# Mutating a nanobody against a bacterial ankyrin repeat protein

The target is a bacterial ankyrin repeat domain-containing protein, or possibly one domain of it: MVNREWLDATAAGDTTRVRALLDAGTNIDALDKHGQTALMNAARRGDAELVRLLVDRGANLDHTAKYRLTALMLAVINDRADVVRILVAAGADREMKGSKGHFARTPLQYAEEHGRAHLADILRSGT

The starting nanobody, numbered sequentially along its chain: QVQLVESGGGLVQPGRSLRLSCAASGYDDDILAMAWYRQAPGKQRELVASIFSGGSTYYADSVKGRFTISRDNGKNTVYLQMNSLKPEDTAVYYCNVDFEDYWGQGTQVTVSS

Every structure and binding outcome here is computed rather than measured.

## Step 1: E100D

Q: Suppose someone swaps in E100D. Is that a predicted upgrade for binding?

A: No, more of a wash, so the starting design remains the parent. In the nanobody's CDR3, Glu100 hydrogen-bonds and packs with target Tyr67 and forms a salt bridge with target Lys100. The shorter Asp lets go of Tyr67 but keeps the bridge, and a new one between binder Asp28 and target Lys66 may compensate.

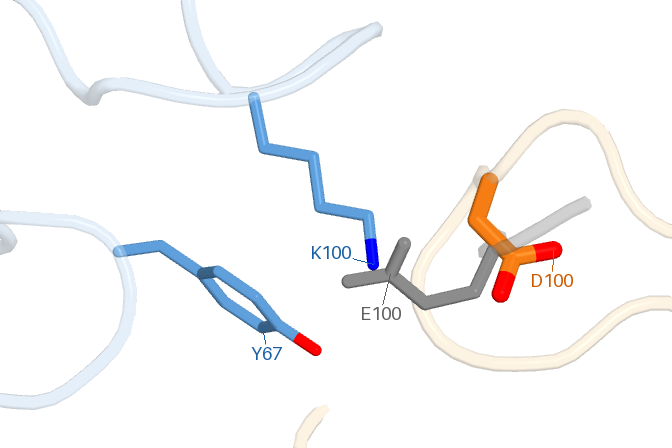
E100D beside Tyr67 and Lys100, with the old side chain gray, the new one orange and target residues blue. In every panel, a dashed line is a polar contact in that particular model; some don't hold up in repeat predictions, and the text doesn't count them.

## Step 2: D29Y

Q: If the D29Y variant were built, would it be expected to outbind the parent?

A: Probably not; it falls far short, with no reliable bound pose. Asp29 in CDR1 only grazes target His34 and Lys66, so lost contacts hardly explain this. Its small size or negative charge may matter.

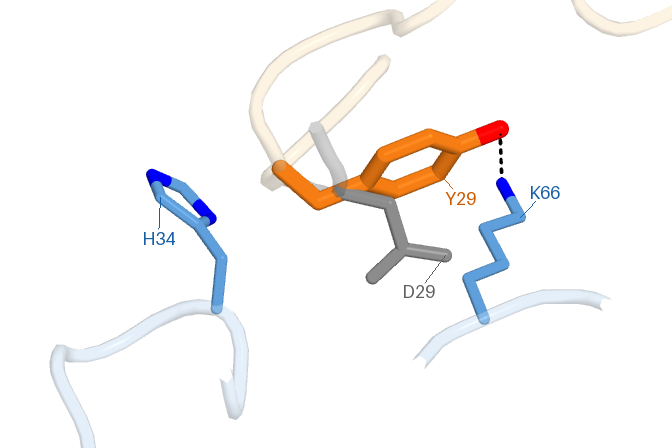
D29Y with the target's His34 and Lys66.

## Step 3: D98F

Q: Should I expect D98F to leave binding intact, or change it?

A: Expect a large change for the worse, with no convincing pose. Asp98 in CDR3 forms a salt bridge with target Lys66 and both hydrogen-bonds and packs with Tyr67. A bulky, uncharged ring can supply neither polar interaction, which likely explains the loss.

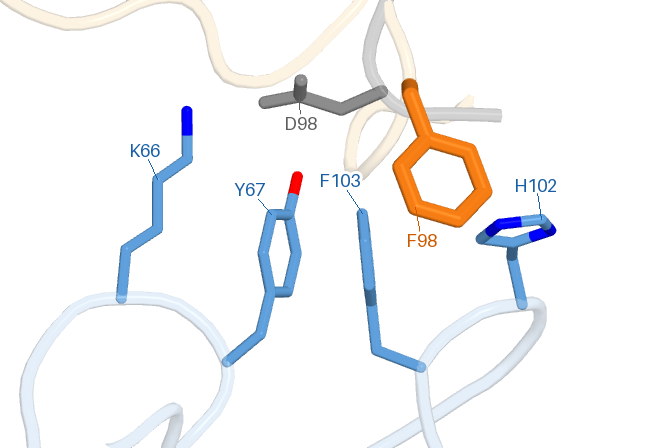
D98F overlaid on the parent's pose, near target Lys66, Tyr67, His102 and Phe103.

## Step 4: F99G

Q: Say we swap in F99G. Does modelled binding get an upgrade?

A: No, a steep downgrade, and the nanobody has no dependable placement. Phe99 in CDR3 rests against the rings of target His102 and Phe103. Glycine removes that packing surface and may also loosen the loop.

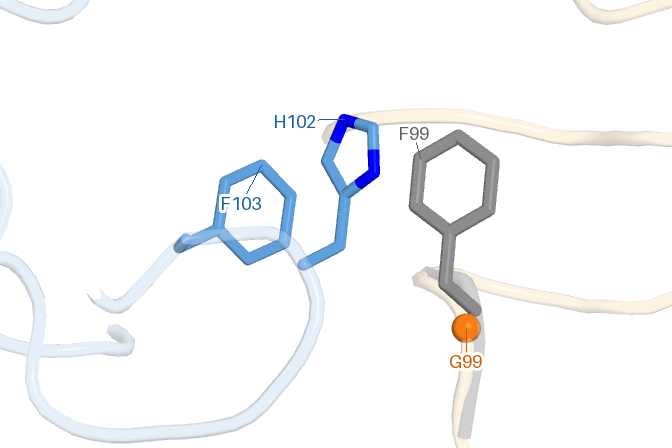
F99G overlaid on the parent's pose, beside target His102 and Phe103.

## Step 5: G54A

Q: Would a G54A variant beat the parent in predicted binding?

A: Probably not; it falls far behind, without a trustworthy pose. The backbone of Gly54 in CDR2 hydrogen-bonds to target Asn78 and Arg80. Even a methyl group may crowd this close approach or disfavor a turn that glycine makes easily.

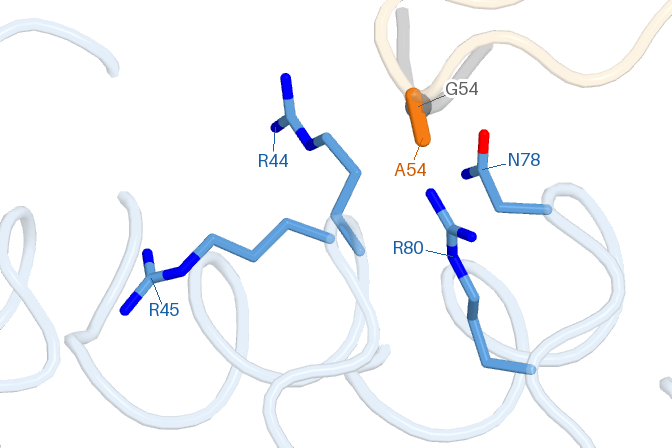
G54A overlaid on the parent's pose, near target Arg44, Arg45, Asn78 and Arg80.

## Step 6: D29F

Q: Is D29F expected to preserve binding, or alter it?

A: Alter it, for the worse. Phe29 packs against target Lys66, which Asp29 only brushes, but binder Asp30 loses its backbone hydrogen bond to that lysine. Binder Leu32 also leaves target Phe103 as Phe52 reaches it. The ring seems to unsettle its CDR1 neighbors.

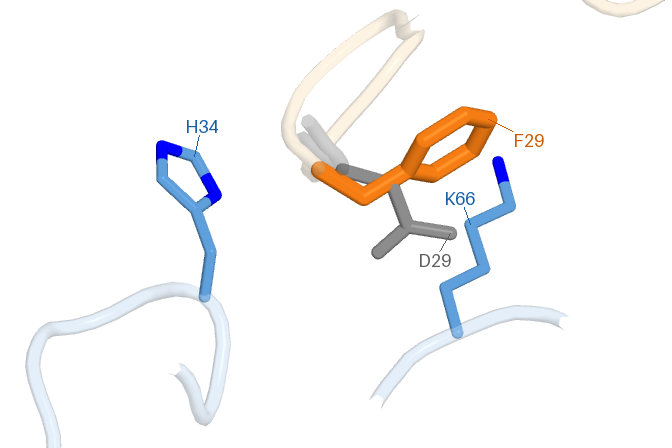
D29F with the target's His34 and Lys66.

## Step 7: D30N

Q: Suppose D30N goes in. Is that an upgrade for computed binding?

A: Yes, an upgrade, and it becomes the parent. Asn30 keeps Asp30's packing on target His34 and backbone hydrogen bond to Lys66, but gives up the Arg44 salt bridge and the backbone bond to His34.

Elsewhere, binder Thr57 gains a backbone hydrogen bond to target Arg116, and binder Tyr58 packs against His114. Removing the charge may let the whole nanobody settle more favorably.

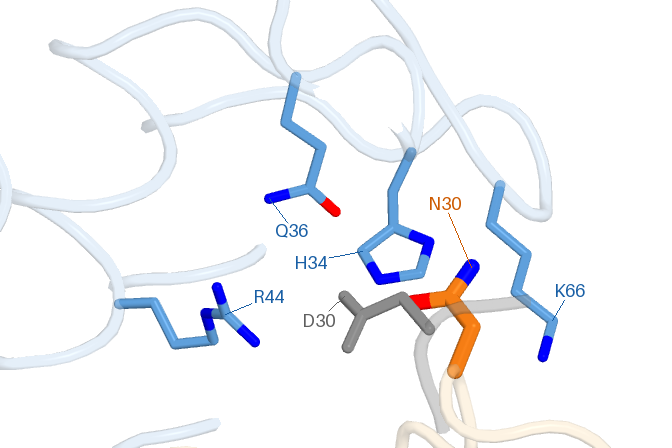
D30N among target His34, Gln36, Arg44 and Lys66.

## Step 8: D29F with Asn30 in place

Q: Built on this parent, would D29F be predicted to bind better?

A: Probably not; it falls far short. Asp29 now has a salt bridge with target Lys33, whereas Phe merely skims His34. The recent contacts of binder Thr57 and Tyr58 vanish too, suggesting that the effect spreads across the interface.

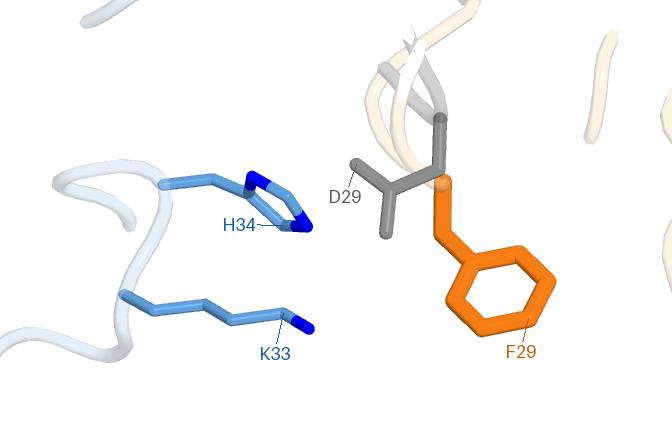
D29F beside the target's Lys33 and His34.

## Step 9: S56I

Q: Should I expect S56I to leave binding as it is, or shift it?

A: Expect it to stay about level, so the parent stands. Ser56 in CDR2 packs on target Asn78 and hydrogen-bonds to its backbone. Ile cannot make that bond but extends the packing to Asp79. This may offset the loss, along with that of binder Thr57's bond to Arg116 and binder Glu100's bridge to Lys100.

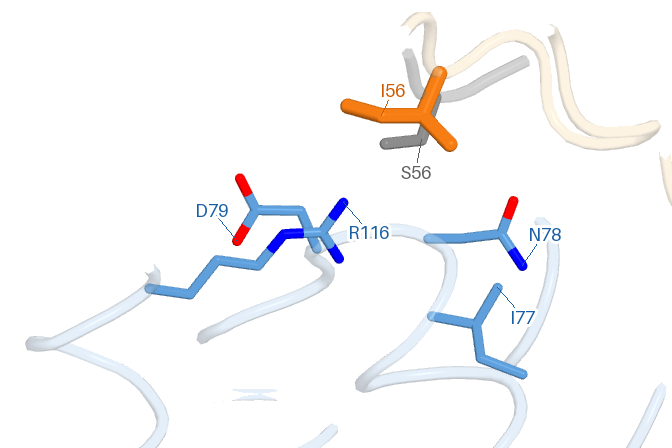
S56I near target Ile77, Asn78, Asp79 and Arg116.

## Step 10: D29Q

Q: What if someone swaps in D29Q? Is that a predicted upgrade?

A: No, a downgrade. The salt bridge from Asp29 to target Lys33 disappears, and Gln makes only glancing contact with Lys66. Polarity alone seems insufficient: like the aromatic replacements, Gln is both larger than Asp and uncharged.

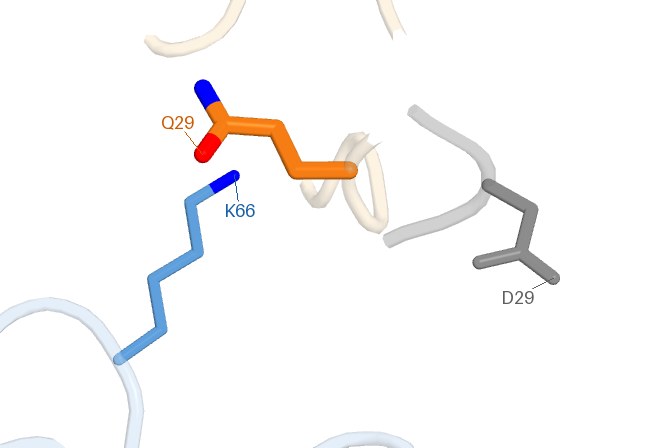
D29Q near target Lys66, with the parent overlaid on the new pose.

## Step 11: F52N

Q: If F52N were built, would it outdo the parent in modelled binding?

A: Probably not; it falls short. Phe52 in CDR2 lies against Ile77 on a target helix. Asn still touches Ile77 and adds a hydrogen bond to its backbone, while binder Glu100 loses its bridge to Lys100. A small amide is probably a poorer cover for this hydrophobic residue than a ring.

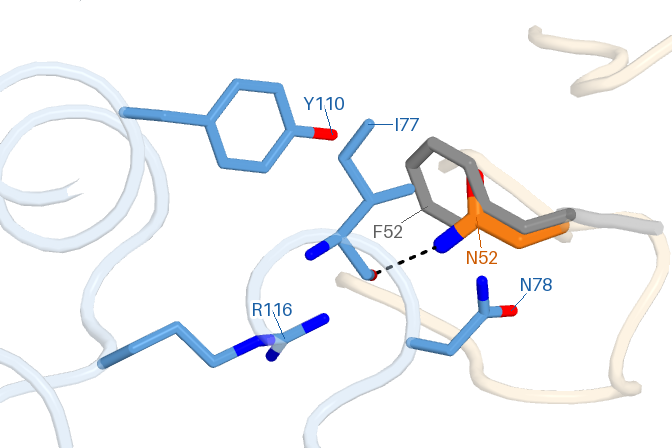
F52N near target Ile77, Asn78, Tyr110 and Arg116.

## Step 12: L32I

Q: Is L32I expected to leave binding intact, or change it?

A: Change it, for the better, and the mutation is carried forward. Leu32 in CDR1 packs against target Lys66, Tyr67 and Phe103. Ile retains these and adds Leu69, so branching nearer the backbone seems to suit this largely hydrophobic patch. Binder Asp28 also gains a salt bridge with Lys66, and binder Tyr58 meets Gly115.

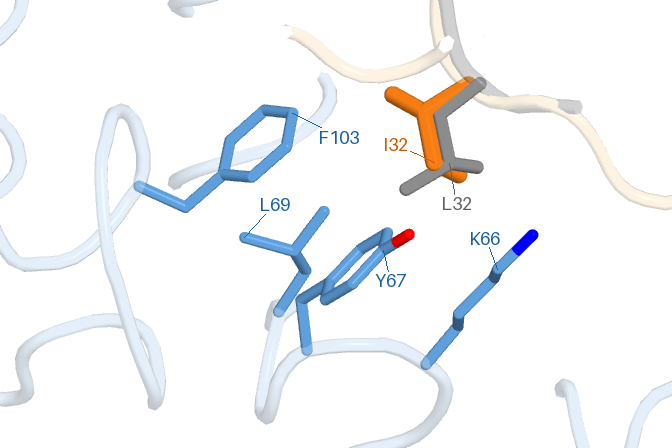
L32I among target Lys66, Tyr67, Leu69 and Phe103.

## Step 13: F99L

Q: Suppose we substitute F99L. Does predicted binding improve?

A: No, it is a downgrade. Like Phe, Leu packs against target His102 and Phe103, though binder Thr57 loses its backbone bond to Arg116. Together with the glycine result, this suggests that a hydrophobic side chain helps here and a flat ring fits best.

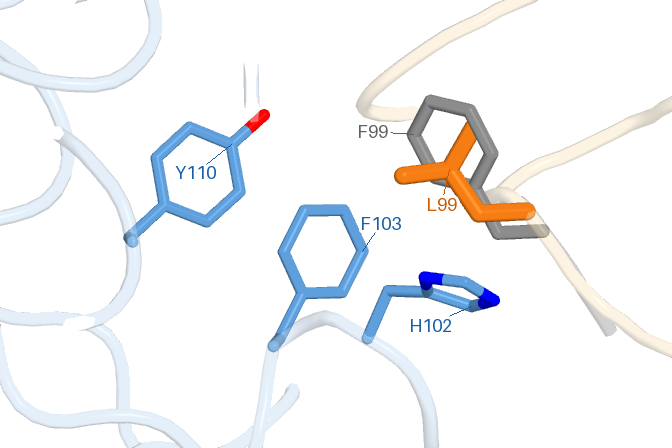
F99L beside target His102, Phe103 and Tyr110.

## Step 14: E100P

Q: Would an E100P variant be expected to bind better than the parent?

A: Probably not; it falls far short and has no credible pose. Proline cannot reproduce the hydrogen bond from Glu100 to target Tyr67. Since Asp gives up that bond at little cost, the likelier causes are proline's rigid backbone or its lack of charge.

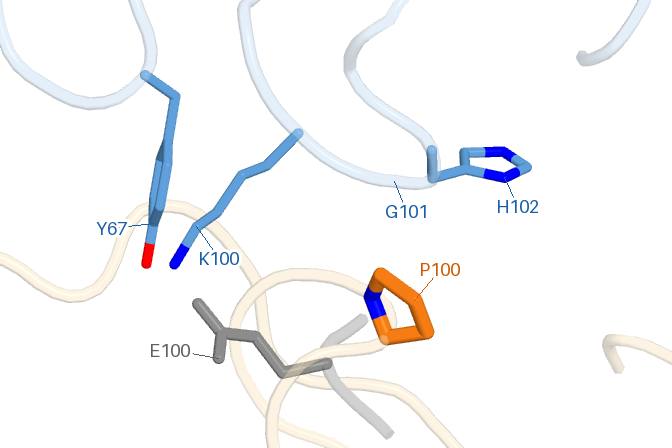
E100P near target Tyr67, Lys100, Gly101 and His102.

## Step 15: D29F with Asn30 and Ile32 in place

Q: On this parent, should I expect D29F to preserve binding, or change it?

A: Expect a change, much for the worse. Asp29 now holds target Lys33 by a salt bridge and His34 by a hydrogen bond, while Phe finds no lasting partner. Binder Asp28 and Ile32 also lose target Lys66, so the ring again appears to disturb CDR1.

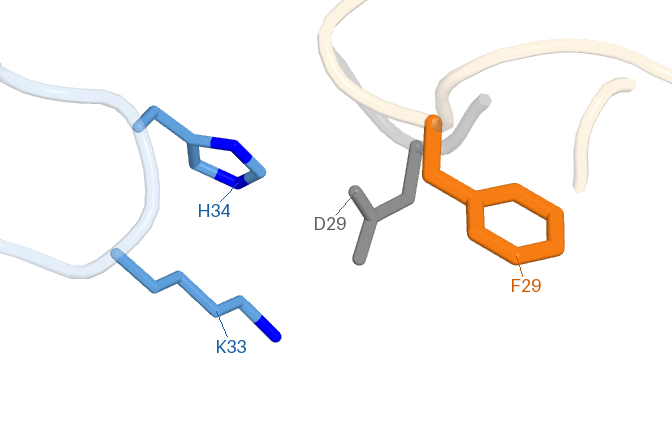
D29F with the target's Lys33 and His34.

## Step 16: S56D

Q: Say someone introduces S56D. Is that a computed upgrade for binding?

A: No, a large downgrade. In this parent, Ser56 packs on target Asn78 and hydrogen-bonds to Arg116. Asp forms a salt bridge with Arg116, hydrogen-bonds to Tyr110 and packs on Tyr110 and His114.

However, the pose shifts, breaking binder Asp28's bridge to Lys66, Asp29's bridge to Lys33 and Gly54's backbone bond to Arg80. Since neutral Ile is tolerated, the charge may be what draws the nanobody out of position.

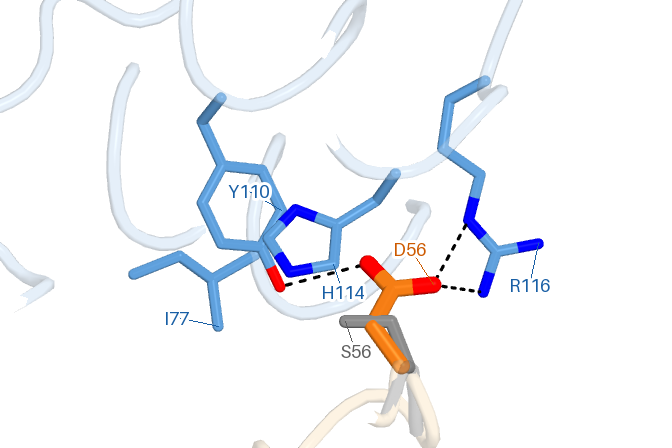
S56D near target Ile77, Tyr110, His114 and Arg116, with the parent overlaid on the new pose.

## Step 17: A33G

Q: Assuming A33G were built, would it beat the parent in predicted binding?

A: Most likely, yes, and it is kept. Neither Ala nor Gly at this CDR1 position stays in contact with the target, so the effect is presumably indirect, perhaps through a freer backbone.

Binder Ile32 now reaches target Ile77, Ser56 hydrogen-bonds to the Ile77 backbone, and Glu100 packs on Tyr67. These gains seem to outweigh losing Asp28's bridge to Lys66 and Tyr58's contact with Gly115.

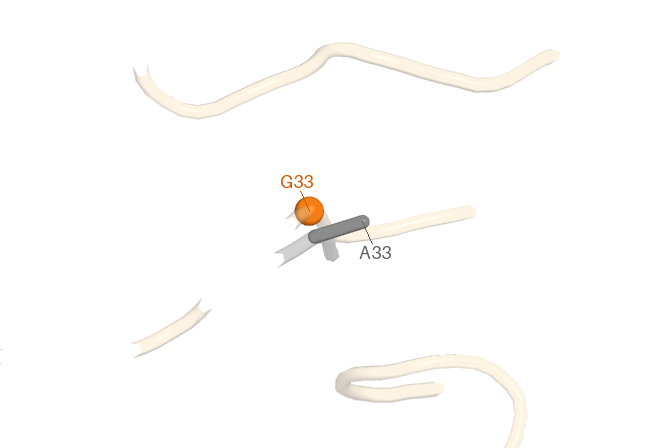
A33G, with no target residue close enough to be drawn.

## The final design

The best design combines D30N, L32I and A33G: QVQLVESGGGLVQPGRSLRLSCAASGYDDNIIGMAWYRQAPGKQRELVASIFSGGSTYYADSVKGRFTISRDNGKNTVYLQMNSLKPEDTAVYYCNVDFEDYWGQGTQVTVSS

It is predicted to bind far better than the starting nanobody, with a confidently modelled interface.

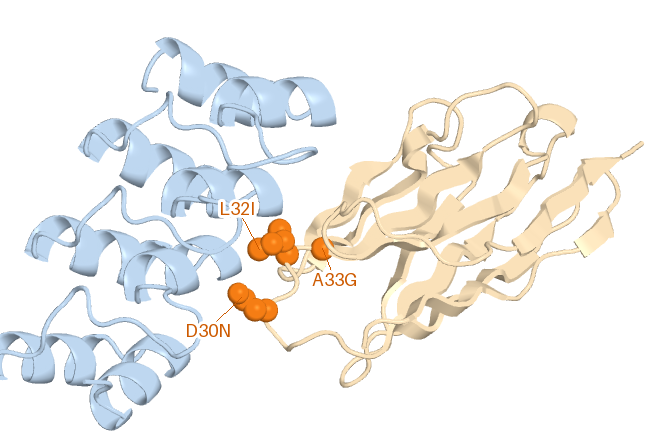
The final complex, with the target pale blue, the binder pale orange and side chains that differ from the start as orange spheres.

## What this target wants from a binder

The predictions favor hydrophobic packing flanked by well-placed acids. Binder Ile32 covers target Lys66, Tyr67, Leu69, Ile77 and Phe103. Aromatic rings do best at binder position 52, against Ile77, and position 99, against His102 and Phe103.

The favored acids face target lysines: Asp29 pairs with Lys33, Asp98 with Lys66, and Glu or Asp at position 100 with Lys100. At position 30, neutral Asn is preferred. Glycine suits position 54, whose backbone meets target Asn78 and Arg80, and position 33, away from direct contact. Position 56 accepts Ser or Ile.

The predictions argue against larger, uncharged residues at 29, Phe at 98, smaller side chains at 52 or 99, Ala at 54, Pro at 100 and Asp at 56, where a new salt bridge comes at the expense of the wider fit.